Mutating a minibinder against a Helicobacter pylori dynamin-like protein

The starting design was an 85-residue, four-helix minibinder, modelled against the dynamin-like helical domain-containing protein of Helicobacter pylori. All structures and binding effects here were computed, and none was measured.

Target sequence: MILAKNPVTRPFALILQGLKPLLKDLLTLLPNIIASFFRNEEKERAKLENLIEVKVIPEVQYKLKKVLPGLFNECLENSLKGLKDRCELEITHKKQEIALAQKEKEKHLNDLENQKQILENKINALSDLEQQYLKD

Starting binder sequence: SIFRELFSQVKSAKEFPETLATVALAIRILASIKAEYSDEPLIQAALERIIEEAKEEAREAGRRALGSERGEEYVERFLRIFARQ

Computed backbone of the complex, before any changes:
């Protein structure tokens, strides 16, 4: 969970997630071999240990090695899609923030223009009173 | 985890060695593959994480099945011999 949210560890978490089906297949296959191992007498166990080392382990290694490059390509593609989706969401979010800031700026500029007009009207009214005062 | 799910199916101390052997063989295979990917840090790290999770879940299951001290000793000895860990 925590590893999946850290940007440094996110590709690692996706690779772990992609390896889980492979691991599940492995753990489904091995119990039959192990049950055979435990059912047999000691000298038959030596034969089974040799068979495990010479045949079973290499066959499973071969099968896993055939799927590992595809697994990495799939995980990389999923990571790139995730990054793309997040970038698109961030761009959309930033556009919304910019639009709101522009709207707020326009409102503030309108308020300042209104205050400027009020002050100009007051200055003009005072100028008119001063001009009348001087006639007298 | 997948290992926790597997060990949760163990109902008695008599069933534990077979499940432990299955996990130990999986660890042995993963370690062999890990050794062949020494130049691939992400593969190395992912396999190492899975191996460590398997070991940790095995120790926890051993404690449940055989008691804290005896269970951990049994699992460590079993993994050293059978999984070469």

Binder helix 2 ran along a largely hydrophobic surface of the target's helices, from P17 on target F38 to Y37 on target L68. Between them, binder L25, I29 and I33 made nonpolar contacts, while R28 and E36 formed salt bridges with target E53 and K65, respectively. Helix 1 set I2 and F3 against target L23 and L27, helix 3 covered target F12, L16 and L19, and F82 in helix 4 met target I34 and F37.

Each step was made from, and compared with, the best design so far, called the reference. Residues belong to the binder unless marked as the target's.

Step 1. When F3G, L6F and I50V were made, predicted binding went down sharply. F3 had rested on target L23 and L27, I50 had covered target L16, L19 and L23, and L6 had only grazed target L27. The variant could not be placed reliably. Removing the ring and shortening the isoleucine may have uncovered target L23 from two sides. The starting design remained the reference.

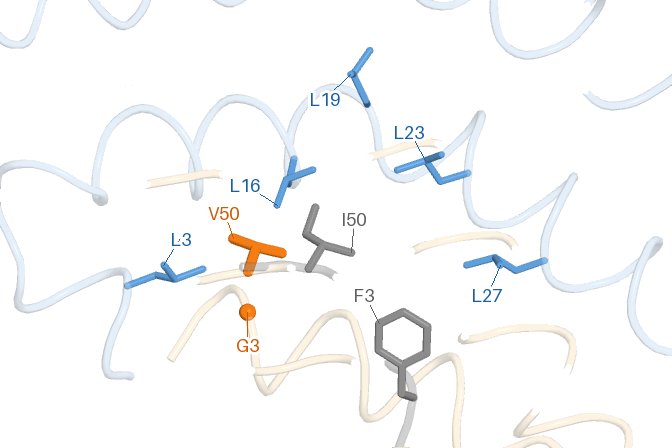
I50V and F3G near target L16, L19, L23 and L27, with old side chains gray, new ones orange and target residues blue. Here and below, any dashes link polar atoms that lie close in one sampled model; some don't hold up in repeat predictions, and the text doesn't count them.

Step 2. If I2E and F3Y were introduced, binding was expected to weaken greatly, so neither was kept. Both original residues had contacted target L23 and L27, with I2 also reaching target K24. No dependable pose emerged. A carboxylate against those leucines was a plausible cost, though the two mutations were not separated.

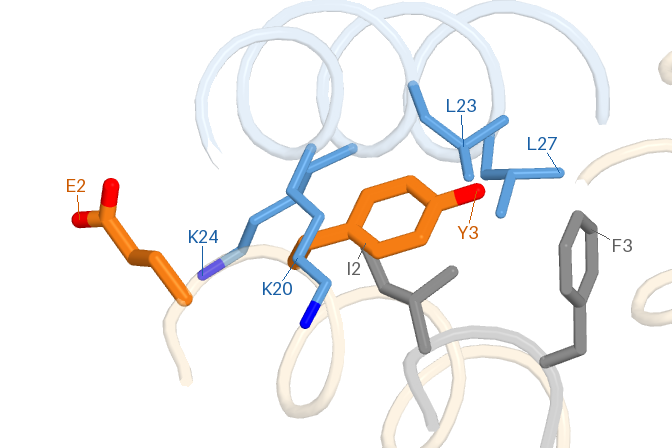
F3Y and I2E overlaid on the reference pose, with target K20, L23, K24 and L27.

Step 3. S32V and F78Y together favored binding in the model. S32 had just brushed target Q61, whereas V32 settled against target I57, a suitable partner for a small nonpolar side chain. F78 had lacked a steady contact, and Y78 lightly touched target F38. The added hydrophobic contact may have helped, but only the pair was tested. It became the reference.

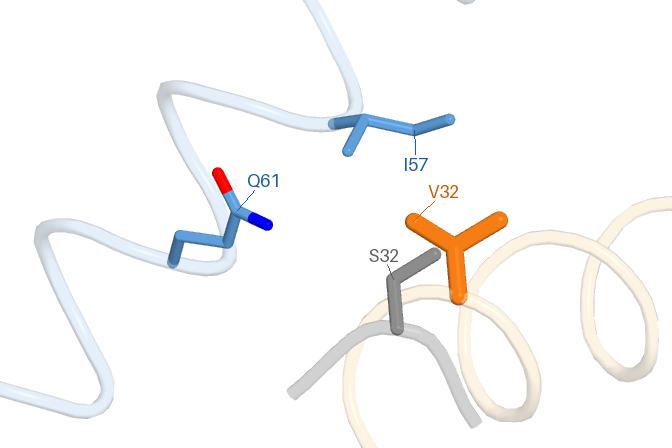
S32V beside target I57 and Q61.

Step 4. For E36W, Y37L and L47K, the predicted call was greatly reduced binding. In the reference, E36 hydrogen-bonded to target Q61, Y37 lay on target L64 and L68, and L47 skimmed target L19. The variant had no trustworthy pose and was dropped. Losing the carboxylate, losing the tyrosine ring or adding charge near a leucine could each have contributed.

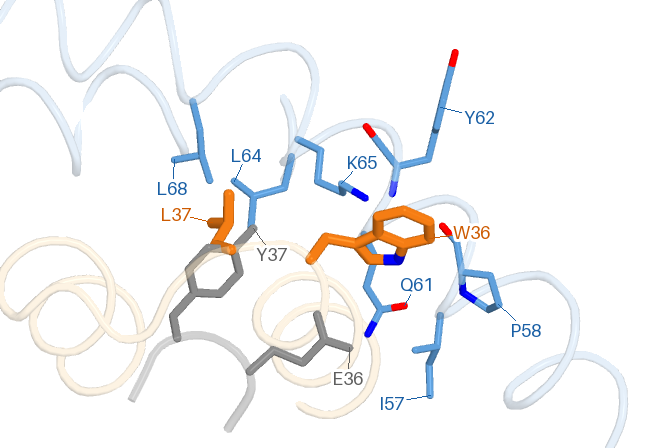
Y37L and E36W overlaid on the reference pose, with target Q61, L64, K65 and L68.

Step 5. With P17I and L47I, computed affinity fell steeply, and the reference stood. P17 had sat against target F38, and L47 at the edge of target L19. The variant's placement was uncertain, so contacts could not explain the result. Both replacements were nonpolar, which suggested a problem of shape or backbone geometry.

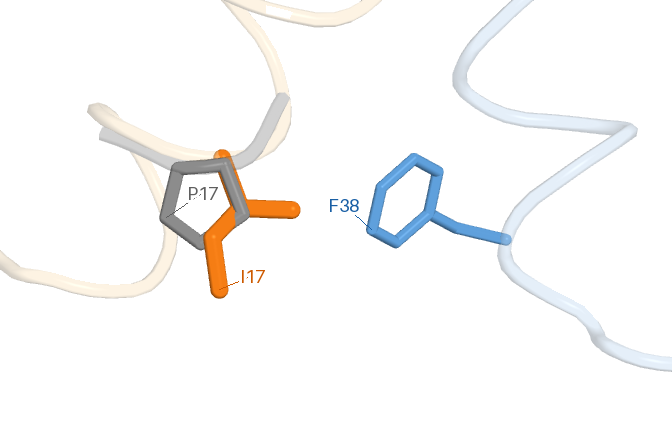
P17I overlaid on the reference pose, with target F38.

Step 6. For E15D and Y37F, the predicted verdict was strongly unfavorable. E15 had made no lasting target contact, while Y37 had covered target L64 and L68. Although both mutations were conservative, the model found no convincing arrangement. Phenylalanine retained the ring, so the old contacts offered little explanation. The pair was discarded.

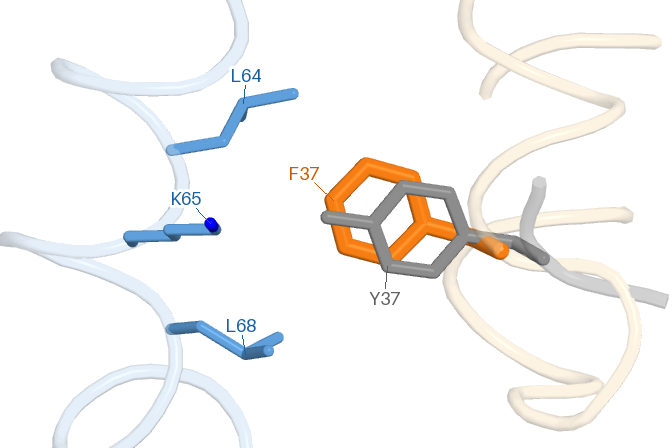
Y37F beside target L64, K65 and L68.

Step 7. When L25V and Y78K were made, predicted binding went up. V25 kept the leucine's contacts with target L30, I34 and I52, while K78 gave up the light touch on target F38. Binder A26, R28 and I29 gained contacts with target L26, I52 and V56, respectively, and A21 lost target I34. The shorter valine may have let helix 2 settle closer, although its effect was not isolated. Both mutations entered the reference.

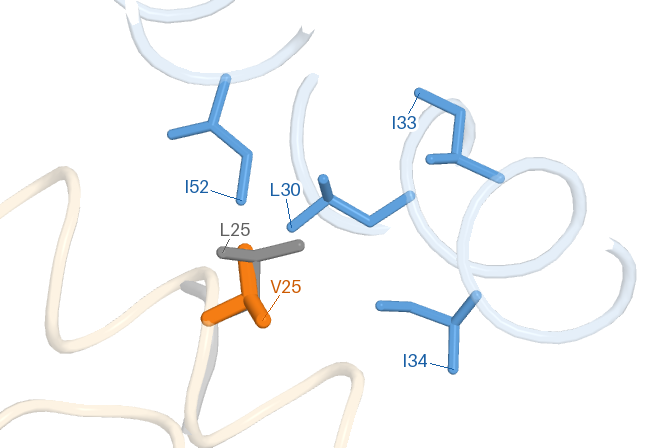
L25V among target L30, I33, I34 and I52.

Step 8. If E18L, A26E and E40K were introduced, binding was expected to weaken severely. Position 18 traded target A35 and F38 for target I34, and position 40 lost a faint touch on target F72. E26 met target L26, as alanine had, plus target L27. Meanwhile F3 lost target L23, and I29 lost target L26 and I52. A charge among leucines may have disturbed the neighboring packing. None was kept.

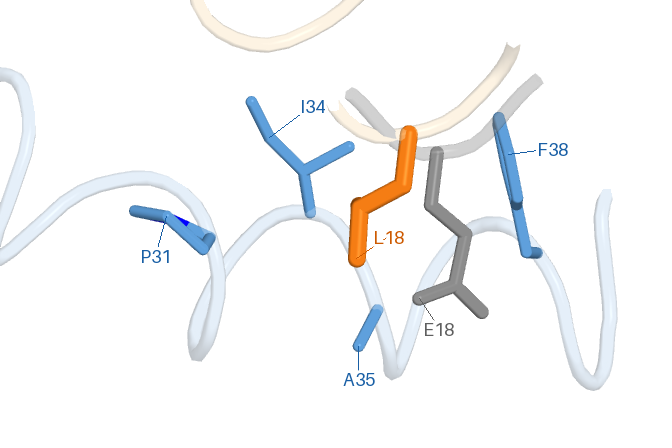
E18L near target P31, I34, A35 and F38.

Step 9. F7L, I29T and E36Q strongly disfavored modelled binding and were set aside. F7 had no regular target partner, but I29 had nestled among target L26, L30, I52, V56 and I57, and E36 had hydrogen-bonded to target Q61. No reliable complex was obtained. Threonine's hydroxyl probably suited that hydrophobic pocket poorly, though the other mutations could also have mattered.

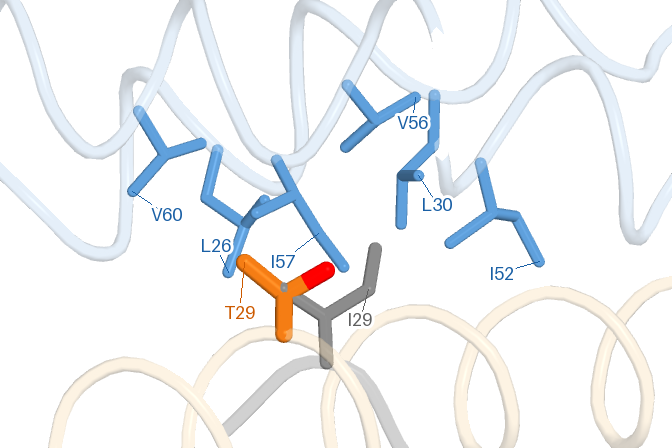
I29T among target L26, L30, I52, V56, I57 and V60.

Step 10. For I2Y and T22V, the predicted call was much weaker binding. Y2 kept target L23 and K24 but exchanged target L27 for K20. V22 kept target P31 and added target I34. Elsewhere, R28 came off target I52 and I43 off target F72, suggesting that the binder had shifted. The reference was unchanged.

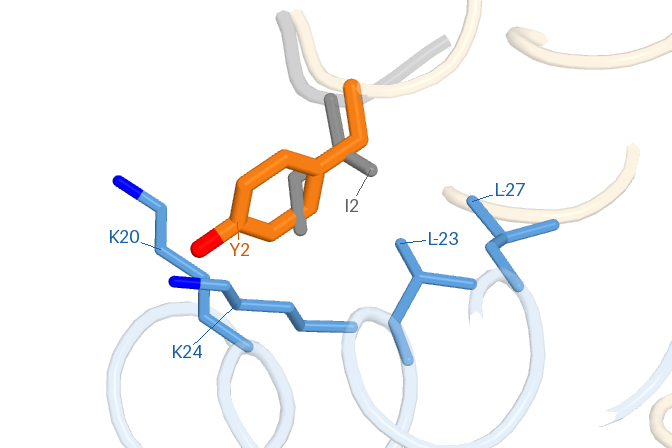
I2Y near target K20, L23, K24 and L27.

Step 11. With A45G and I50V, computed affinity fell far below that of the reference, which was retained. G45 scarcely reached target F12, where alanine had packed, and V50 held target L23 but lost target L16 and L19. Binder L6 and L30 gained contacts, while F3, P17 and I29 lost some. Helix 3 appeared to need its nonpolar bulk, and glycine may also have loosened it.

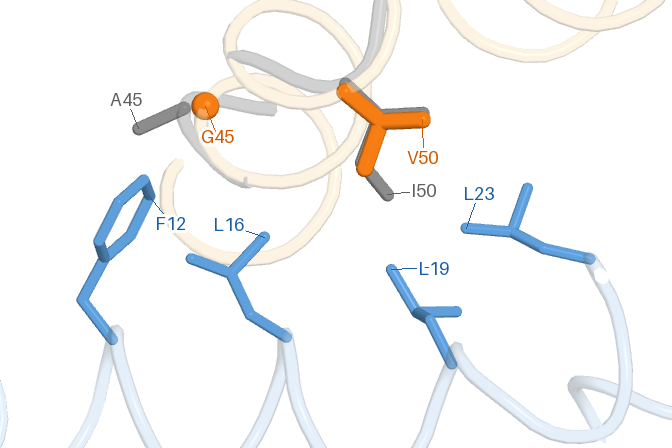
I50V and A45G beside target F12, L16, L19 and L23.

Step 12. For L6Q and R28E, the computed verdict was heavily unfavorable. L6 had made only glancing contact with target L27, but R28 had formed salt bridges with target E49 and E53 and leaned on target I52. The variant lacked a credible pose and was dropped. Repulsion between E28 and the target's glutamates was a likely contributor.

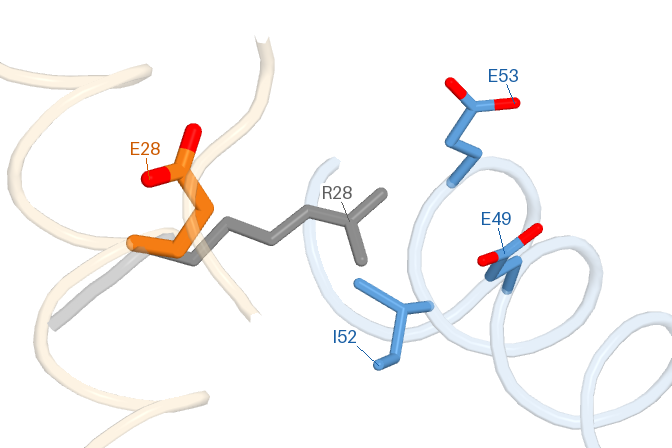
R28E beside target E49, I52 and E53.

Step 13. When E18M and R28N were made, predicted binding went down a long way. M18 added target P31 and I34 to the existing contacts with target A35 and F38, and L6 gained target L27. However, N28 held none of the arginine's partners, R84 lost its salt bridge to target E49, and I29 lost target V56. The extra nonpolar contact apparently could not offset these losses. Neither mutation was kept.

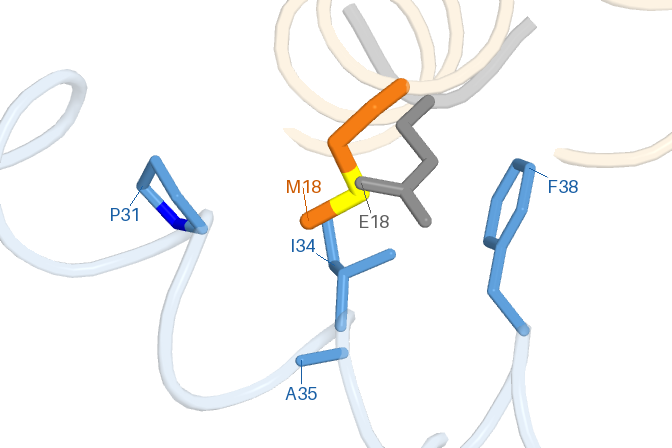
E18M near target P31, I34, A35 and F38.

Step 14. If R28Q and A65F were introduced, binding was expected to be far weaker, so the reference stayed. The variant could not be positioned with confidence. Neutral glutamine could not reproduce the salt bridges to target E49 and E53, which fitted the other results at position 28. A65 had no steady target contact, but a bulky ring there might have strained the binder's fold.

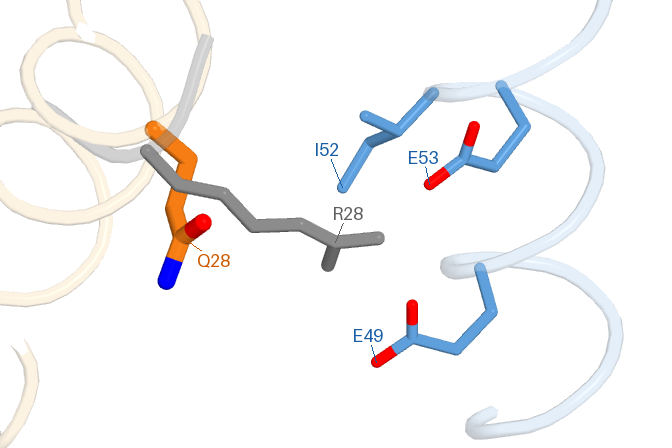
R28Q overlaid on the reference pose, with target E49, I52 and E53.

Step 15. F3V and I29W greatly disfavored predicted binding and were discarded. No dependable pose was found. Tryptophan was probably too large for the space I29 had filled between target L26, L30, I52, V56 and I57, and valine may have been too short to replace F3 on target L23 and L27.

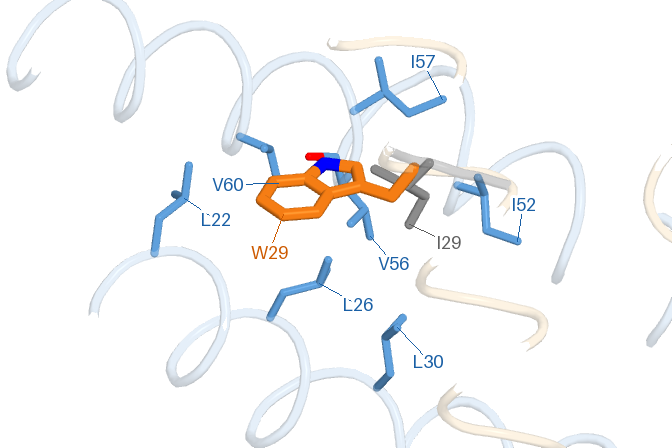
I29W overlaid on the reference pose, with target L26, L30, I52, V56 and I57.

Step 16. For V25M and R49N, the predicted call was sharply reduced binding. M25 still met target L30, I34 and I52, and N49 still met target F12 and L16, so the local contacts did not explain it. P17 lost target F38 and R28 lost target I52, perhaps because the longer methionine displaced helix 2. The reference held.

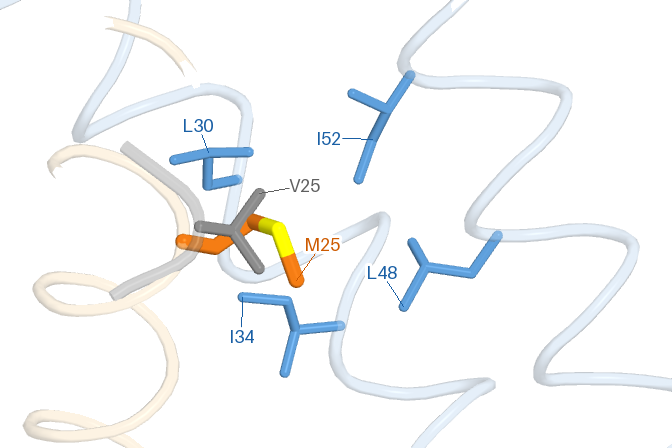
V25M among target L30, I34, L48 and I52.

Step 17. With F3Y, E18K and I29V, computed affinity rose. Y3 preserved the contacts with target L23 and L27, and K18 kept target F38 while releasing target A35. V29 retained target L26, V56 and I57, gave up target L30 and I52, and reached target V60. Binder L30 gained target L26, and binder I33 gained target Q61. A compact valine may have eased the fit, but the gain belonged to the trio, which entered the reference. The tolerance of Y3 here made I2E the likelier problem in step 2.

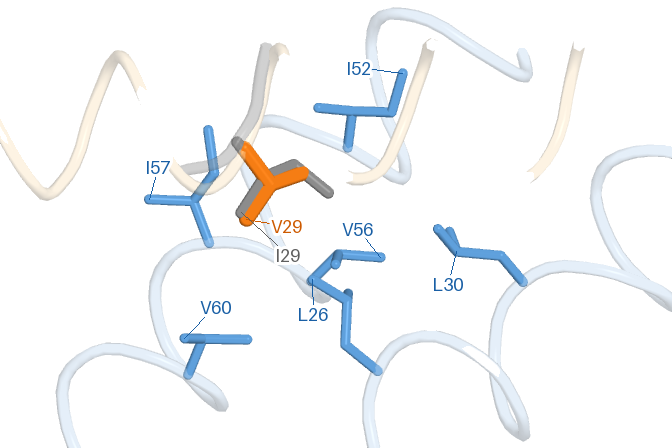
I29V among target L26, L30, I52, V56, I57 and V60.

Step 18. For I2Q and L47T, the modelled verdict was very unfavorable. I2 had lain across target L23, K24 and L27, and L47 had grazed target L19. The variant gave no reliable placement and was dropped. Both mutations put polar groups in place of hydrocarbon, which may have weakened the interface or the binder's own core.

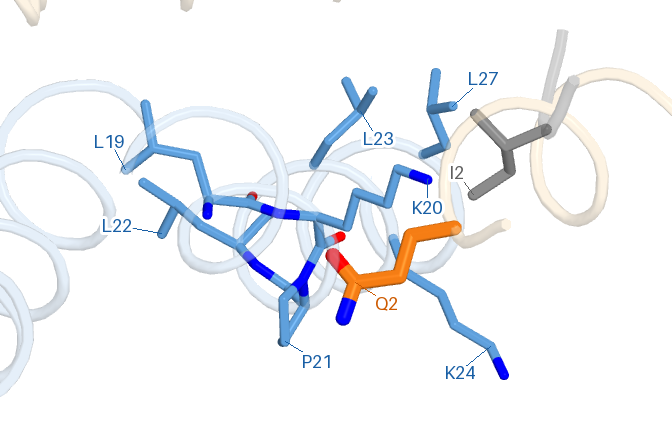
I2Q overlaid on the reference pose, with target K20, L23, K24 and L27.

Step 19. When E36M and Y37K were made, predicted binding went down steeply, and neither was kept. The bound arrangement was left uncertain. Methionine removed the carboxylate that had hydrogen-bonded to target Q61, and lysine replaced the ring on target L64 and L68 with a flexible, charged chain. Either could have been costly.

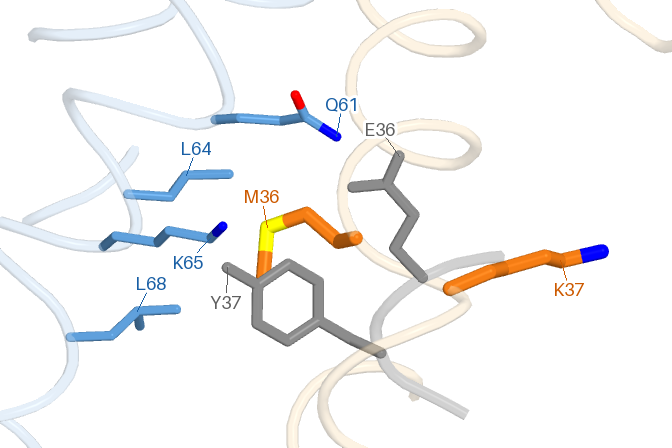
Y37K and E36M beside target Q61, L64, K65 and L68.

The best design was the reference from step 17, carrying F3Y, E18K, L25V, I29V, S32V and F78K relative to the start. Its predicted binding was far better than the starting design's, and its interface was modelled with confidence.

Final binder sequence: SIYRELFSQVKSAKEFPKTLATVAVAIRVLAVIKAEYSDEPLIQAALERIIEEAKEEAREAGRRALGSERGEEYVERKLRIFARQ

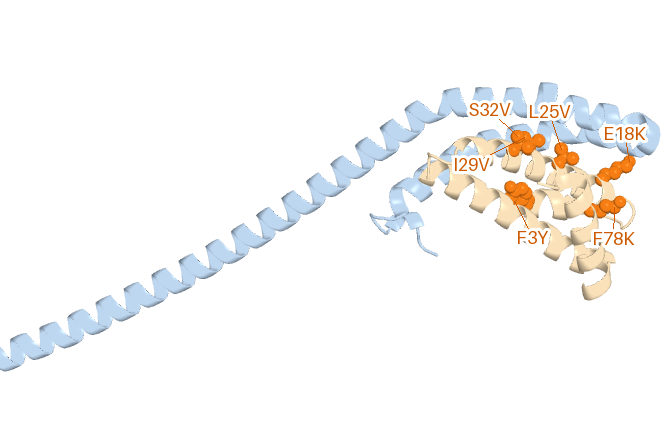
The final complex, with the target pale blue, the binder pale orange and side chains that differ from the start as orange spheres.

The predictions favored compact nonpolar side chains along the middle of helix 2: V25 against target L30, I34 and I52, A26 against target L26, V29 against target L26, V56, I57 and V60, and V32 against target I57. Alongside these, they favored arginine at 28 for target E49 and E53, glutamate at 36 for target Q61, and tyrosine at 37 for target L64 and L68. On the flanks, the preferred design kept I2 and an aromatic residue at 3 over target L23 and L27, P17 on target F38, A45 on target F12, and I50 across target L16, L19 and L23.

The predictions argued against polar or aromatic replacements at 2, small residues at 3, methionine at 25, charge at 26, polar or very bulky residues at 29, trimming 45 and 50, and replacing R28, E36 or Y37. Because every step combined mutations, these preferences were inferred from groups of changes.